Researcher: The target is an OsmC family protein from the Bacteroidota/Chlorobiota group.

Target sequence: MTSVTVERMDDTFHFRATNEVGCTVDMDSIPDRDGEPKGSGPMQLLLMGLGGCSGMDVVLILNKSRQIIDTFRVEVSGERTPVADATPYSEIHVQYHLTGELDPGKVVRAVKLSLEKYCSAAKTLEHTASITYSCSVNGVDYK

Starting minibinder: GSEEEEEREREKRSILEMLRDMAELMKRSDDEFSRMIFEYLKKELEELDPDSEELQEILRELEQ

The two are predicted to dock like this:
Amino acid sequence: MTSVTVERMDDTFHFRATNEVGCTVDMDSIPDRDGEPKGSGPMQLLLMGLGGCSGMDVVLILNKSRQIIDTFRVEVSGERTPVADATPYSEIHVQYHLTGELDPGKVVRAVKLSLEKYCSAAKTLEHTASITYSCSVNGVDYK
Amino acid sequence: GSEEEEEREREKRSILEMLRDMAELMKRSDDEFSRMIFEYLKKELEELDPDSEELQEILRELEQ
Repeated sequence: MTSVTVERMDDTFHFRATNEVGCTVDMDSIPDRDGEPKGSGPMQLLLMGLGGCSGMDVVLILNKSRQIIDTFRVEVSGERTPVADATPYSEIHVQYHLTGELDPGKVVRAVKLSLEKYCSAAKTLEHTASITYSCSVNGVDYK
Repeated sequence: GSEEEEEREREKRSILEMLRDMAELMKRSDDEFSRMIFEYLKKELEELDPDSEELQEILRELEQ
């Protein structure tokens, strides 16, 4: 069983999550924040988790396929649509940017395998959101 | 079209190369992750090319 602790840090909306080994993430209210926010919006953390989880999968798959990654960046964006009184993500797009000694076919396949089959964050979110992706390898776009 | 056929052939080649990469890892160690990726890729290739001789060669090597 994995657990985290989330604690209110001030008399407004600054919250801090801490995991079992002491790593932290700060959260705050983004849309309605007076002044500079002290952390990420909570809903953005779902996108951050997806990008991180899938990104690690892609790196592992490519390493096992003898690819050399010089740089790796992923941009995750989402649309939120009302369901009752909440606004969950309904569409999420994951855009990968890689440079290195890479076969673009292997990169596209690794991304597909992660998001469609292996990534637990994607499998969690896909019940409410349609997840799409795109890739750039050494500056060239691929489906 | 010929553009769609070229893309399908590139896709097949990439899958086969990755299948060979995973098979080599499986021969050297009992790597569960590589086995899982191998099974996903095998299924994908079977949908694209049900009669792939290259896949059958890979499978025969693994049985040894």

Modeller: All structures and binding effects discussed here are predicted by computer, not measured in a laboratory.

Researcher: What happens in the first trial, with Y40F and L41R in the binder?

Modeller: The pair brings a large predicted loss. Originally, binder Tyr40 rests against target Leu113 and Lys117, and binder Leu41 against target Arg109 and Leu113. The variant cannot be placed reliably. Arginine may be repelled by Arg109, but the changes are not tested separately.

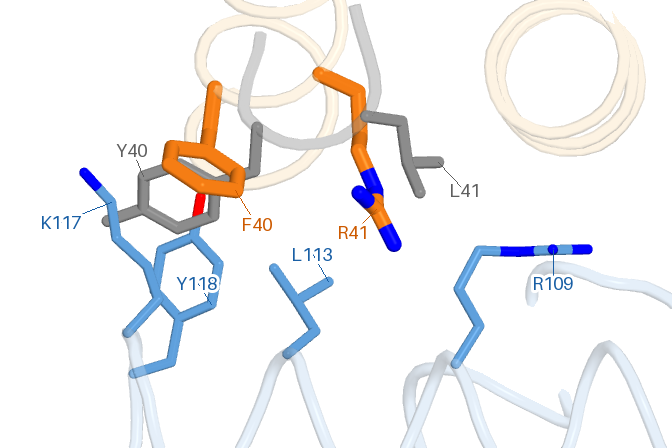
Y40F and L41R, with old side chains gray, new ones orange, and target Arg109, Leu113 and Lys117 blue. Dashes in these pictures mark polar contacts in a single prediction; only those that persist from model to model count as bonds in the text.

Researcher: What about E17Y with M22T?

Modeller: Predicted affinity decreases sharply. In the starting design, binder Glu17 lies near the similarly charged target Asp103, while binder Met22 touches target Lys64 and Ser65. Threonine may be too short to replace methionine, though no dependable arrangement emerges to show this.

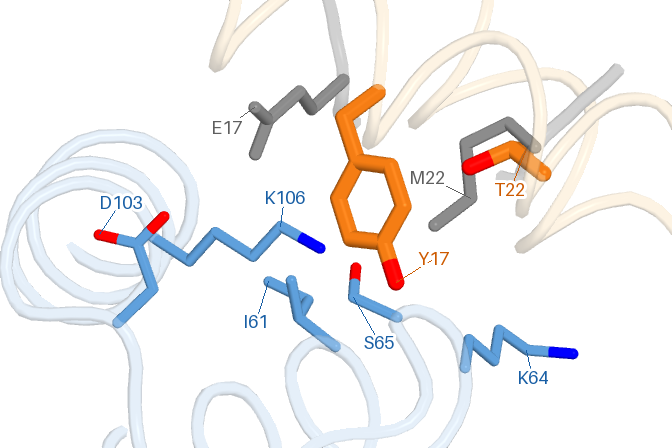
E17Y and M22T, with target Lys64, Ser65 and Asp103.

Researcher: And S34D with M36K, in the binder's second helix?

Modeller: That is a predicted gain, and both changes carry forward. Binder Ser34 only grazes target Lys64, whereas Asp34 lies against it and forms a salt bridge. Binder Lys36 keeps methionine's contact with target Tyr118. The new charge pair is a plausible cause, though either change could contribute.

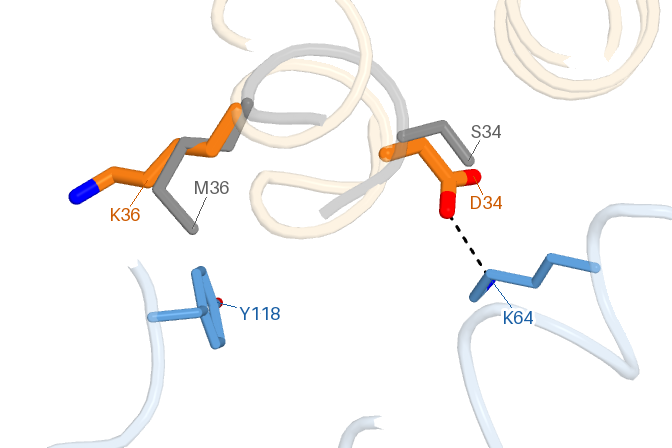
S34D and M36K, with target Lys64 and Tyr118.

Researcher: What does M22F do in the first helix?

Modeller: The binder is predicted to bind more tightly, so Phe22 joins the best design so far. It keeps methionine's contact with target Lys64 and also reaches Ile61. The broad ring probably covers this nonpolar patch more fully.

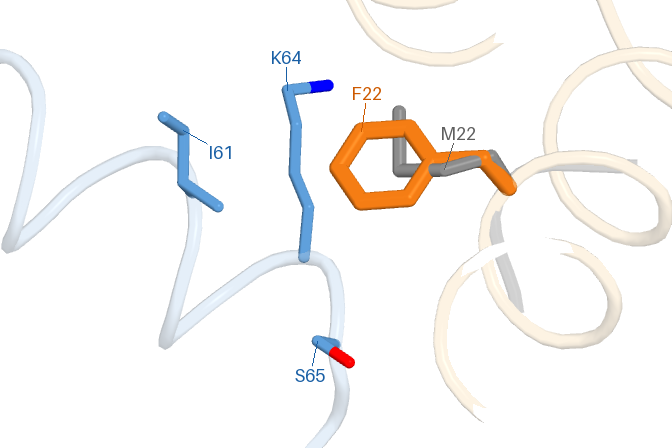
M22F, with target Ile61, Lys64 and Ser65.

Researcher: How do M18D and F33K fare?

Modeller: They come out far behind in the prediction. Binder Met18 lies along target Lys106 and Arg109; Asp18 forms salt bridges with both and a hydrogen bond to target Ser65. Binder Phe33 nestles among target Leu60, Ile61, Lys64 and Tyr118, but Lys33 retains only Tyr118. The new polar contacts apparently cannot repay the lost nonpolar packing.

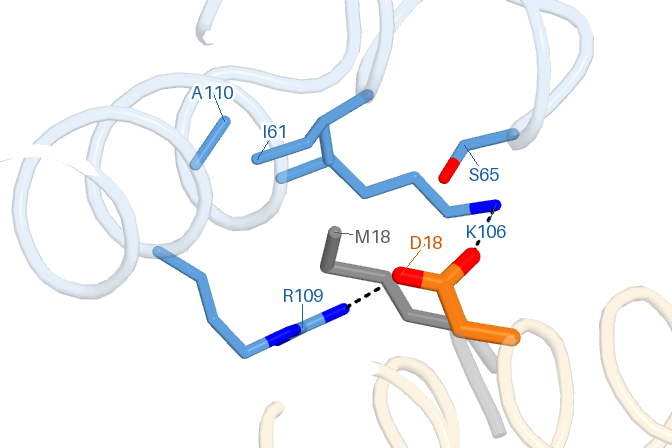
M18D, with target Ser65, Lys106 and Arg109.

Researcher: What about I15K, in the first helix?

Modeller: It is predicted to be harmful. Both side chains touch target Arg109, but lysine brings its own positive charge close, which probably adds repulsion.

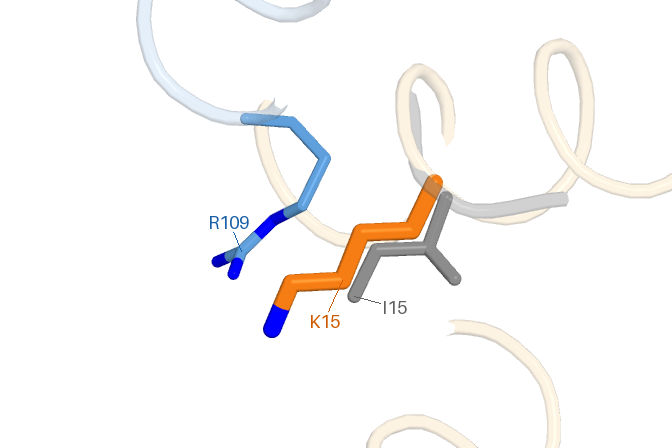
I15K, with target Arg109.

Researcher: And F33Y?

Modeller: Predicted affinity decreases. Like phenylalanine, binder Tyr33 touches target Leu60, Ile61, Lys64 and Tyr118, so the contacts do not explain the loss. The added hydroxyl may be costly to bury there.

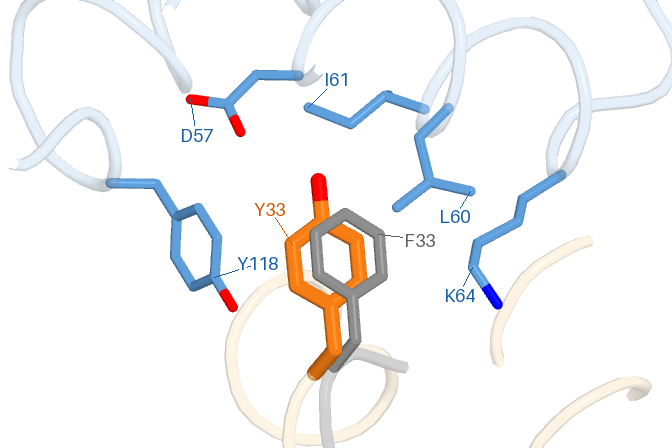
F33Y, with target Leu60, Ile61, Lys64 and Tyr118.

Researcher: What comes of D21E with F22H?

Modeller: A large predicted loss. Binder Glu21 preserves aspartate's hydrogen bond to target Ser65 and salt bridge to Lys106. Binder His22, however, loses phenylalanine's contact with target Ile61 and only brushes Lys64 and Ser65. That suggests the smaller, more polar ring fits poorly, without clearing D21E.

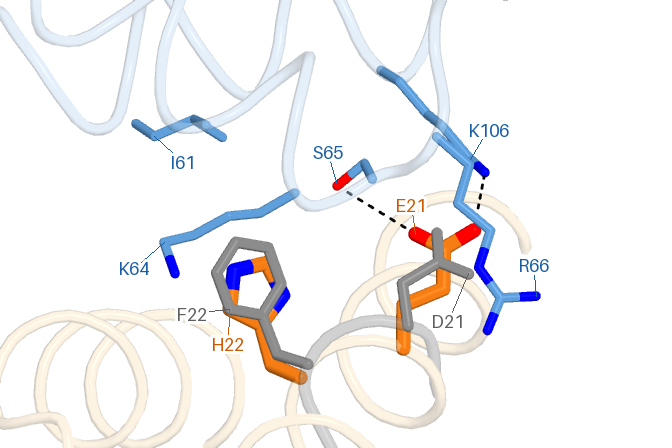
D21E and F22H, with target Ile61, Lys64, Ser65 and Lys106.

Researcher: How does R13H fare, in the first helix?

Modeller: It is predicted to be harmless, with no real gain, and is not kept. Neither arginine nor histidine makes lasting contact with the target here.

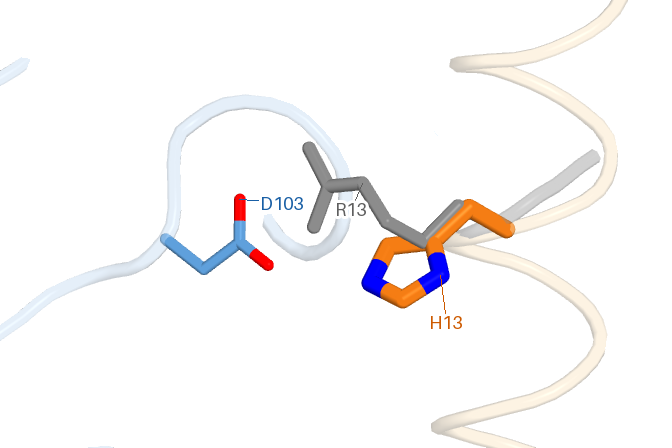
R13H, with target Asp103.

Researcher: And R13Y?

Modeller: Predicted affinity is essentially unchanged, so binder Arg13 stays. Tyrosine also finds no stable partner. Binder Glu17 no longer sits close to target Asp103, but easing that like-charge pairing brings no evident benefit.

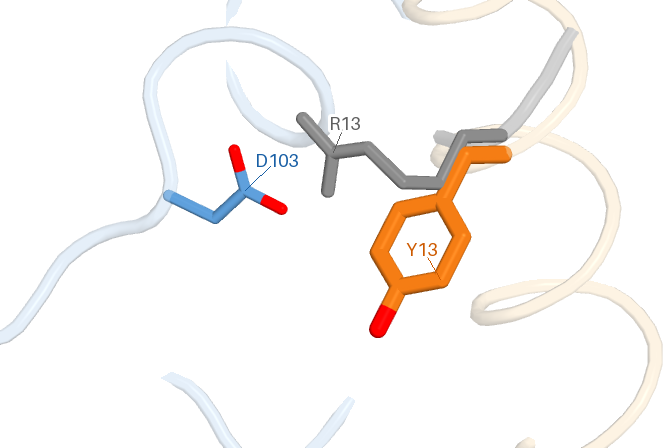
R13Y, with target Asp103.

Researcher: What about R13F with E44D?

Modeller: This pair comes out ahead in the prediction, and both changes enter the best design so far. In the binder's second helix, Glu44 forms salt bridges with target Arg109 and Lys112 but sits near target Glu116. The shorter Asp44 rests against Arg109, pairs with it and target Lys117, and avoids that negative neighbour. Binder Phe13 makes no lasting target contact, so E44D seems the likelier contributor, though it is not isolated.

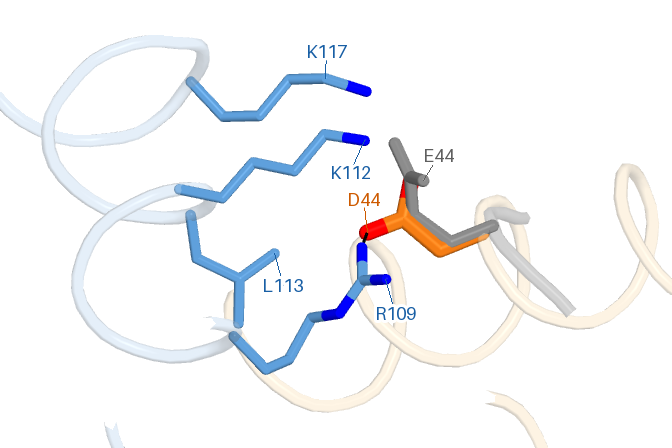
E44D, with target Arg109, Lys112 and Lys117.

Researcher: What happens with E11L and D44E?

Modeller: The design is predicted to bind more weakly. Binder Leu11 touches target Arg109 but cannot make glutamate's salt bridge to it. Binder Glu44 switches from target Lys117 back to Lys112, and binder Ile37 and Tyr40 lose touch with target Tyr118. Either change could be responsible.

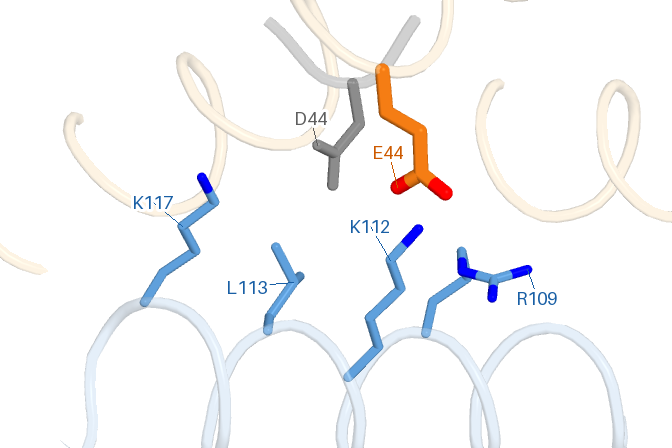
D44E, with target Arg109, Lys112 and Lys117.

Researcher: And F33Y together with D44V?

Modeller: Predicted affinity decreases steeply. Binder Val44 gives up the salt bridges to target Arg109 and Lys117, and binder Tyr33 here loses target Tyr118. F33Y alone gives a milder loss in an earlier design, suggesting that removing the acid adds to the damage.

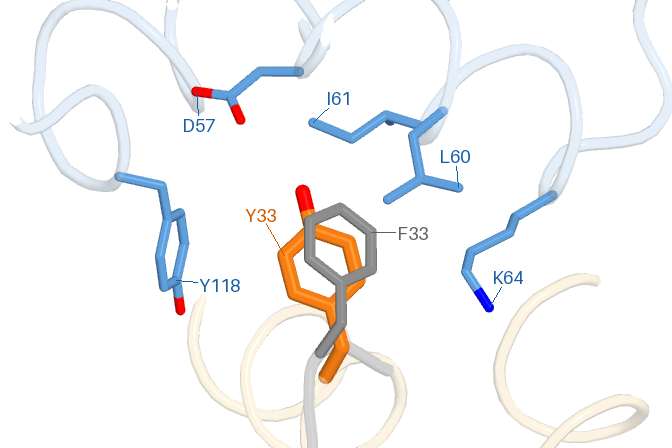
F33Y, with target Leu60, Ile61, Lys64 and Tyr118.

Researcher: How about E11Y with L25D?

Modeller: They come out behind in the prediction. Binder Tyr11 trades the salt bridge with target Arg109 for contact with Gly105 and Val108. Further along the first helix, binder Asp25 abandons leucine's contact with target Lys64 and pairs with Arg66, while binder Asp21 loses its bonds to target Ser65 and Arg66. The new salt bridge may merely displace an existing one.

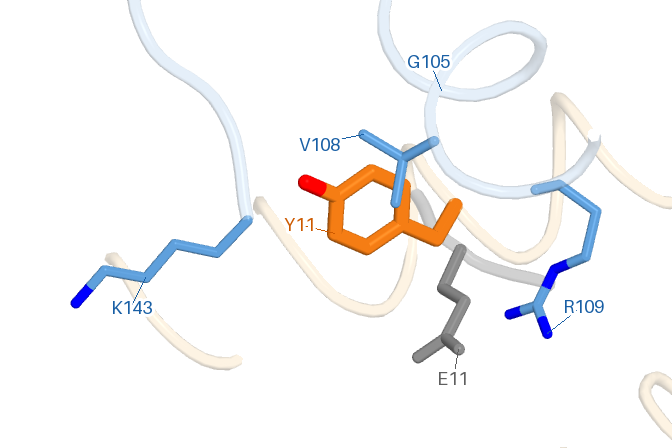
E11Y, with target Gly105, Val108 and Arg109.

Researcher: What does F33W do?

Modeller: It gives a predicted loss. Tryptophan keeps phenylalanine's target neighbours and even adds a hydrogen bond to target Tyr118, so the contacts offer no explanation. Taken with tyrosine, it suggests that this site prefers a wholly nonpolar ring of phenylalanine's size.

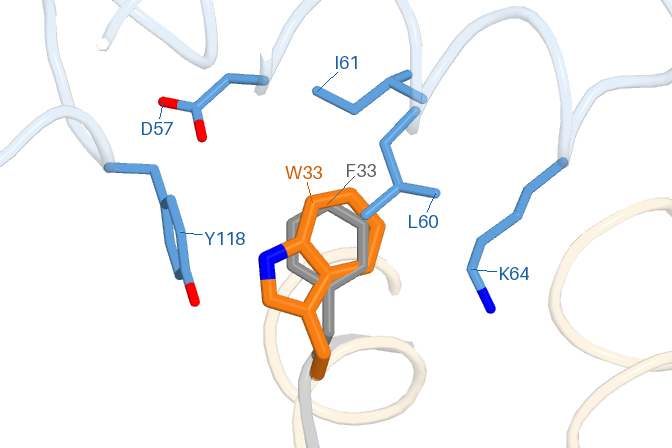
F33W, with target Leu60, Ile61, Lys64 and Tyr118.

Researcher: And L25E with L41I?

Modeller: Together they are predicted to be very harmful. Binder Leu25 normally meets target Lys64, and binder Leu41 meets target Arg109 and Leu113. The variant's position on the target is too uncertain to say whether the added charge or the altered branching matters more.

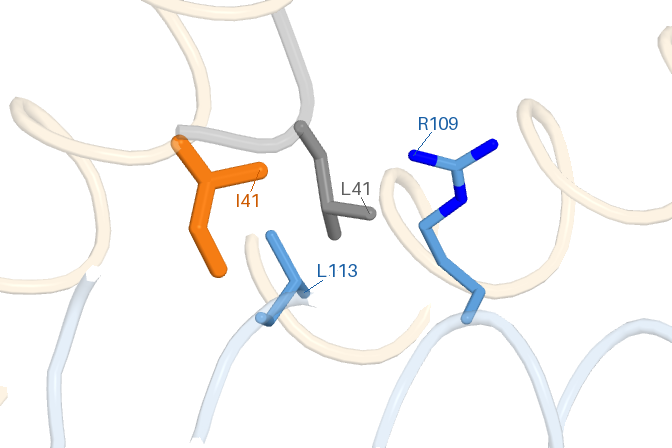
L41I, with the variant laid onto the earlier design's pose beside target Arg109 and Leu113.

Researcher: What about F33L with Y40E?

Modeller: The binder is predicted to bind far more weakly. It shifts on the target: binder Leu33 leaves phenylalanine's patch and only skims target Lys106, while binder Glu40 loses tyrosine's contacts with target Lys117 and Tyr118 and just grazes Arg66. One or both rings probably help hold the helix in place.

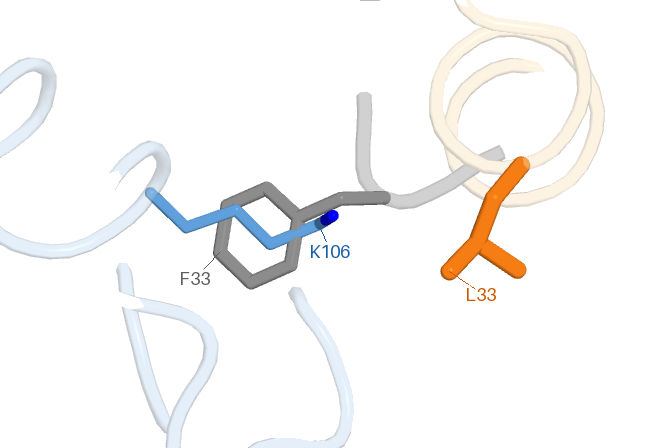
F33L, with the old binder laid onto the new pose beside target Lys106.

Researcher: And Y40E paired with D21L?

Modeller: The predicted loss is large. Binder Leu21 still touches target Ser65 and Arg66, but lacks aspartate's hydrogen bond and its salt bridges to target Arg66 and Lys106. Binder Glu40 pairs with target Lys117 and touches Leu113, yet leaves Tyr118. Its new salt bridge apparently cannot offset what disappears.

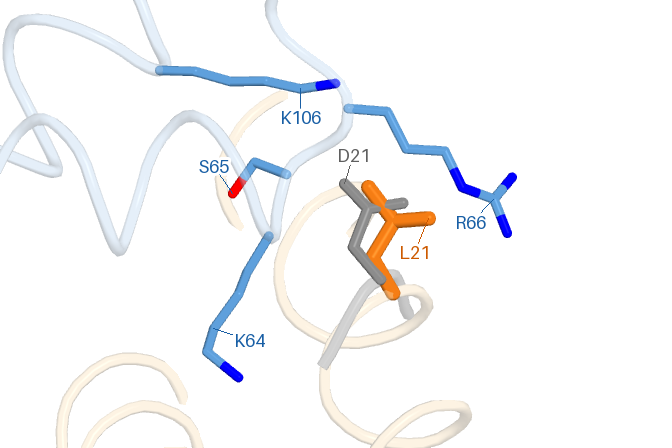
D21L, with target Ser65, Arg66 and Lys106.

Researcher: How do M18D and D21E fare together?

Modeller: They come out well behind the best design so far, a large predicted loss. Binder Asp18 again bonds with target Ser65, Lys106 and Arg109. Meanwhile, binder Glu21 keeps only target Arg66, and binder Asp44 loses its salt bridge to Arg109. Asp18 may compete for their partners while sacrificing methionine's nonpolar surface, though neither change is tried alone.

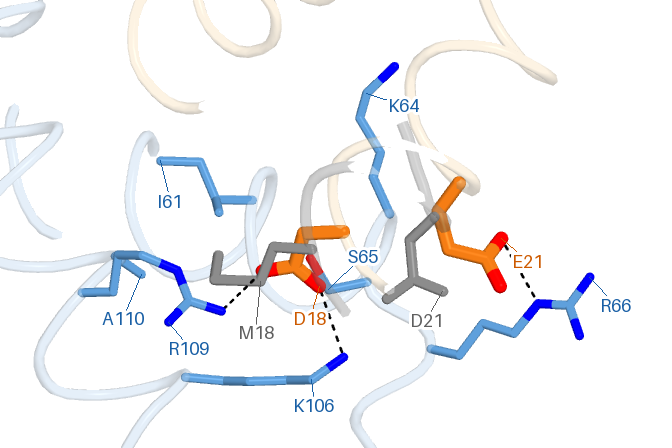
M18D and D21E, with target Ser65, Arg66, Lys106 and Arg109.

Researcher: Which design is best overall?

Modeller: The one carrying R13F, M22F, S34D, M36K and E44D. It comes out far ahead of the start in the prediction, and its interface is modelled with confidence.

Final sequence: GSEEEEEREREKFSILEMLRDFAELMKRSDDEFDRKIFEYLKKDLEELDPDSEELQEILRELEQ

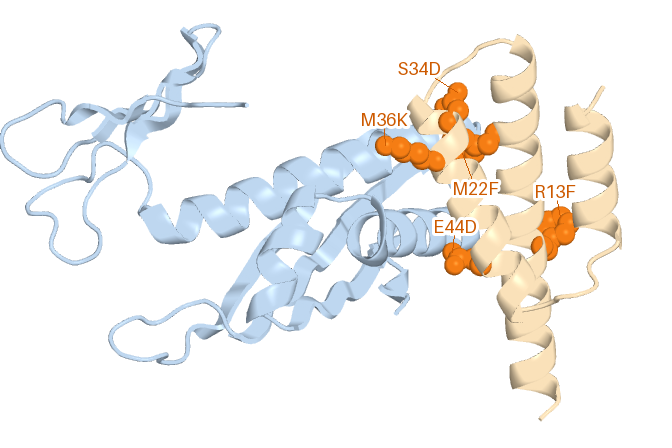
The whole final complex, with the target pale blue, the binder pale orange and side chains that differ from the start as orange spheres.

Researcher: What does this target want from a binder?

Modeller: The predictions favor nonpolar packing bordered by well-placed acids. Binder Phe22 and Phe33 cover the patch around target Ile61 and Lys64, supported by binder Leu25 and Ile37. Binder Ile15, Met18 and Leu41 surround target Arg109, and binder Tyr40 lies against target Lys117 and Tyr118. Binder Glu11, Asp21, Asp31, Asp34 and Asp44 pair with the target's lysines and arginines, while binder position 13 tolerates several side chains.

They disfavor a positive charge at binder position 15 and tyrosine or tryptophan at 33. Less directly, paired changes argue against removing the acids at 11, 21 and 44, making 22 polar, or putting charges at 18, 25, 33, 40 and 41. On this positively charged surface, an added salt bridge looks most promising where it leaves the existing packing intact.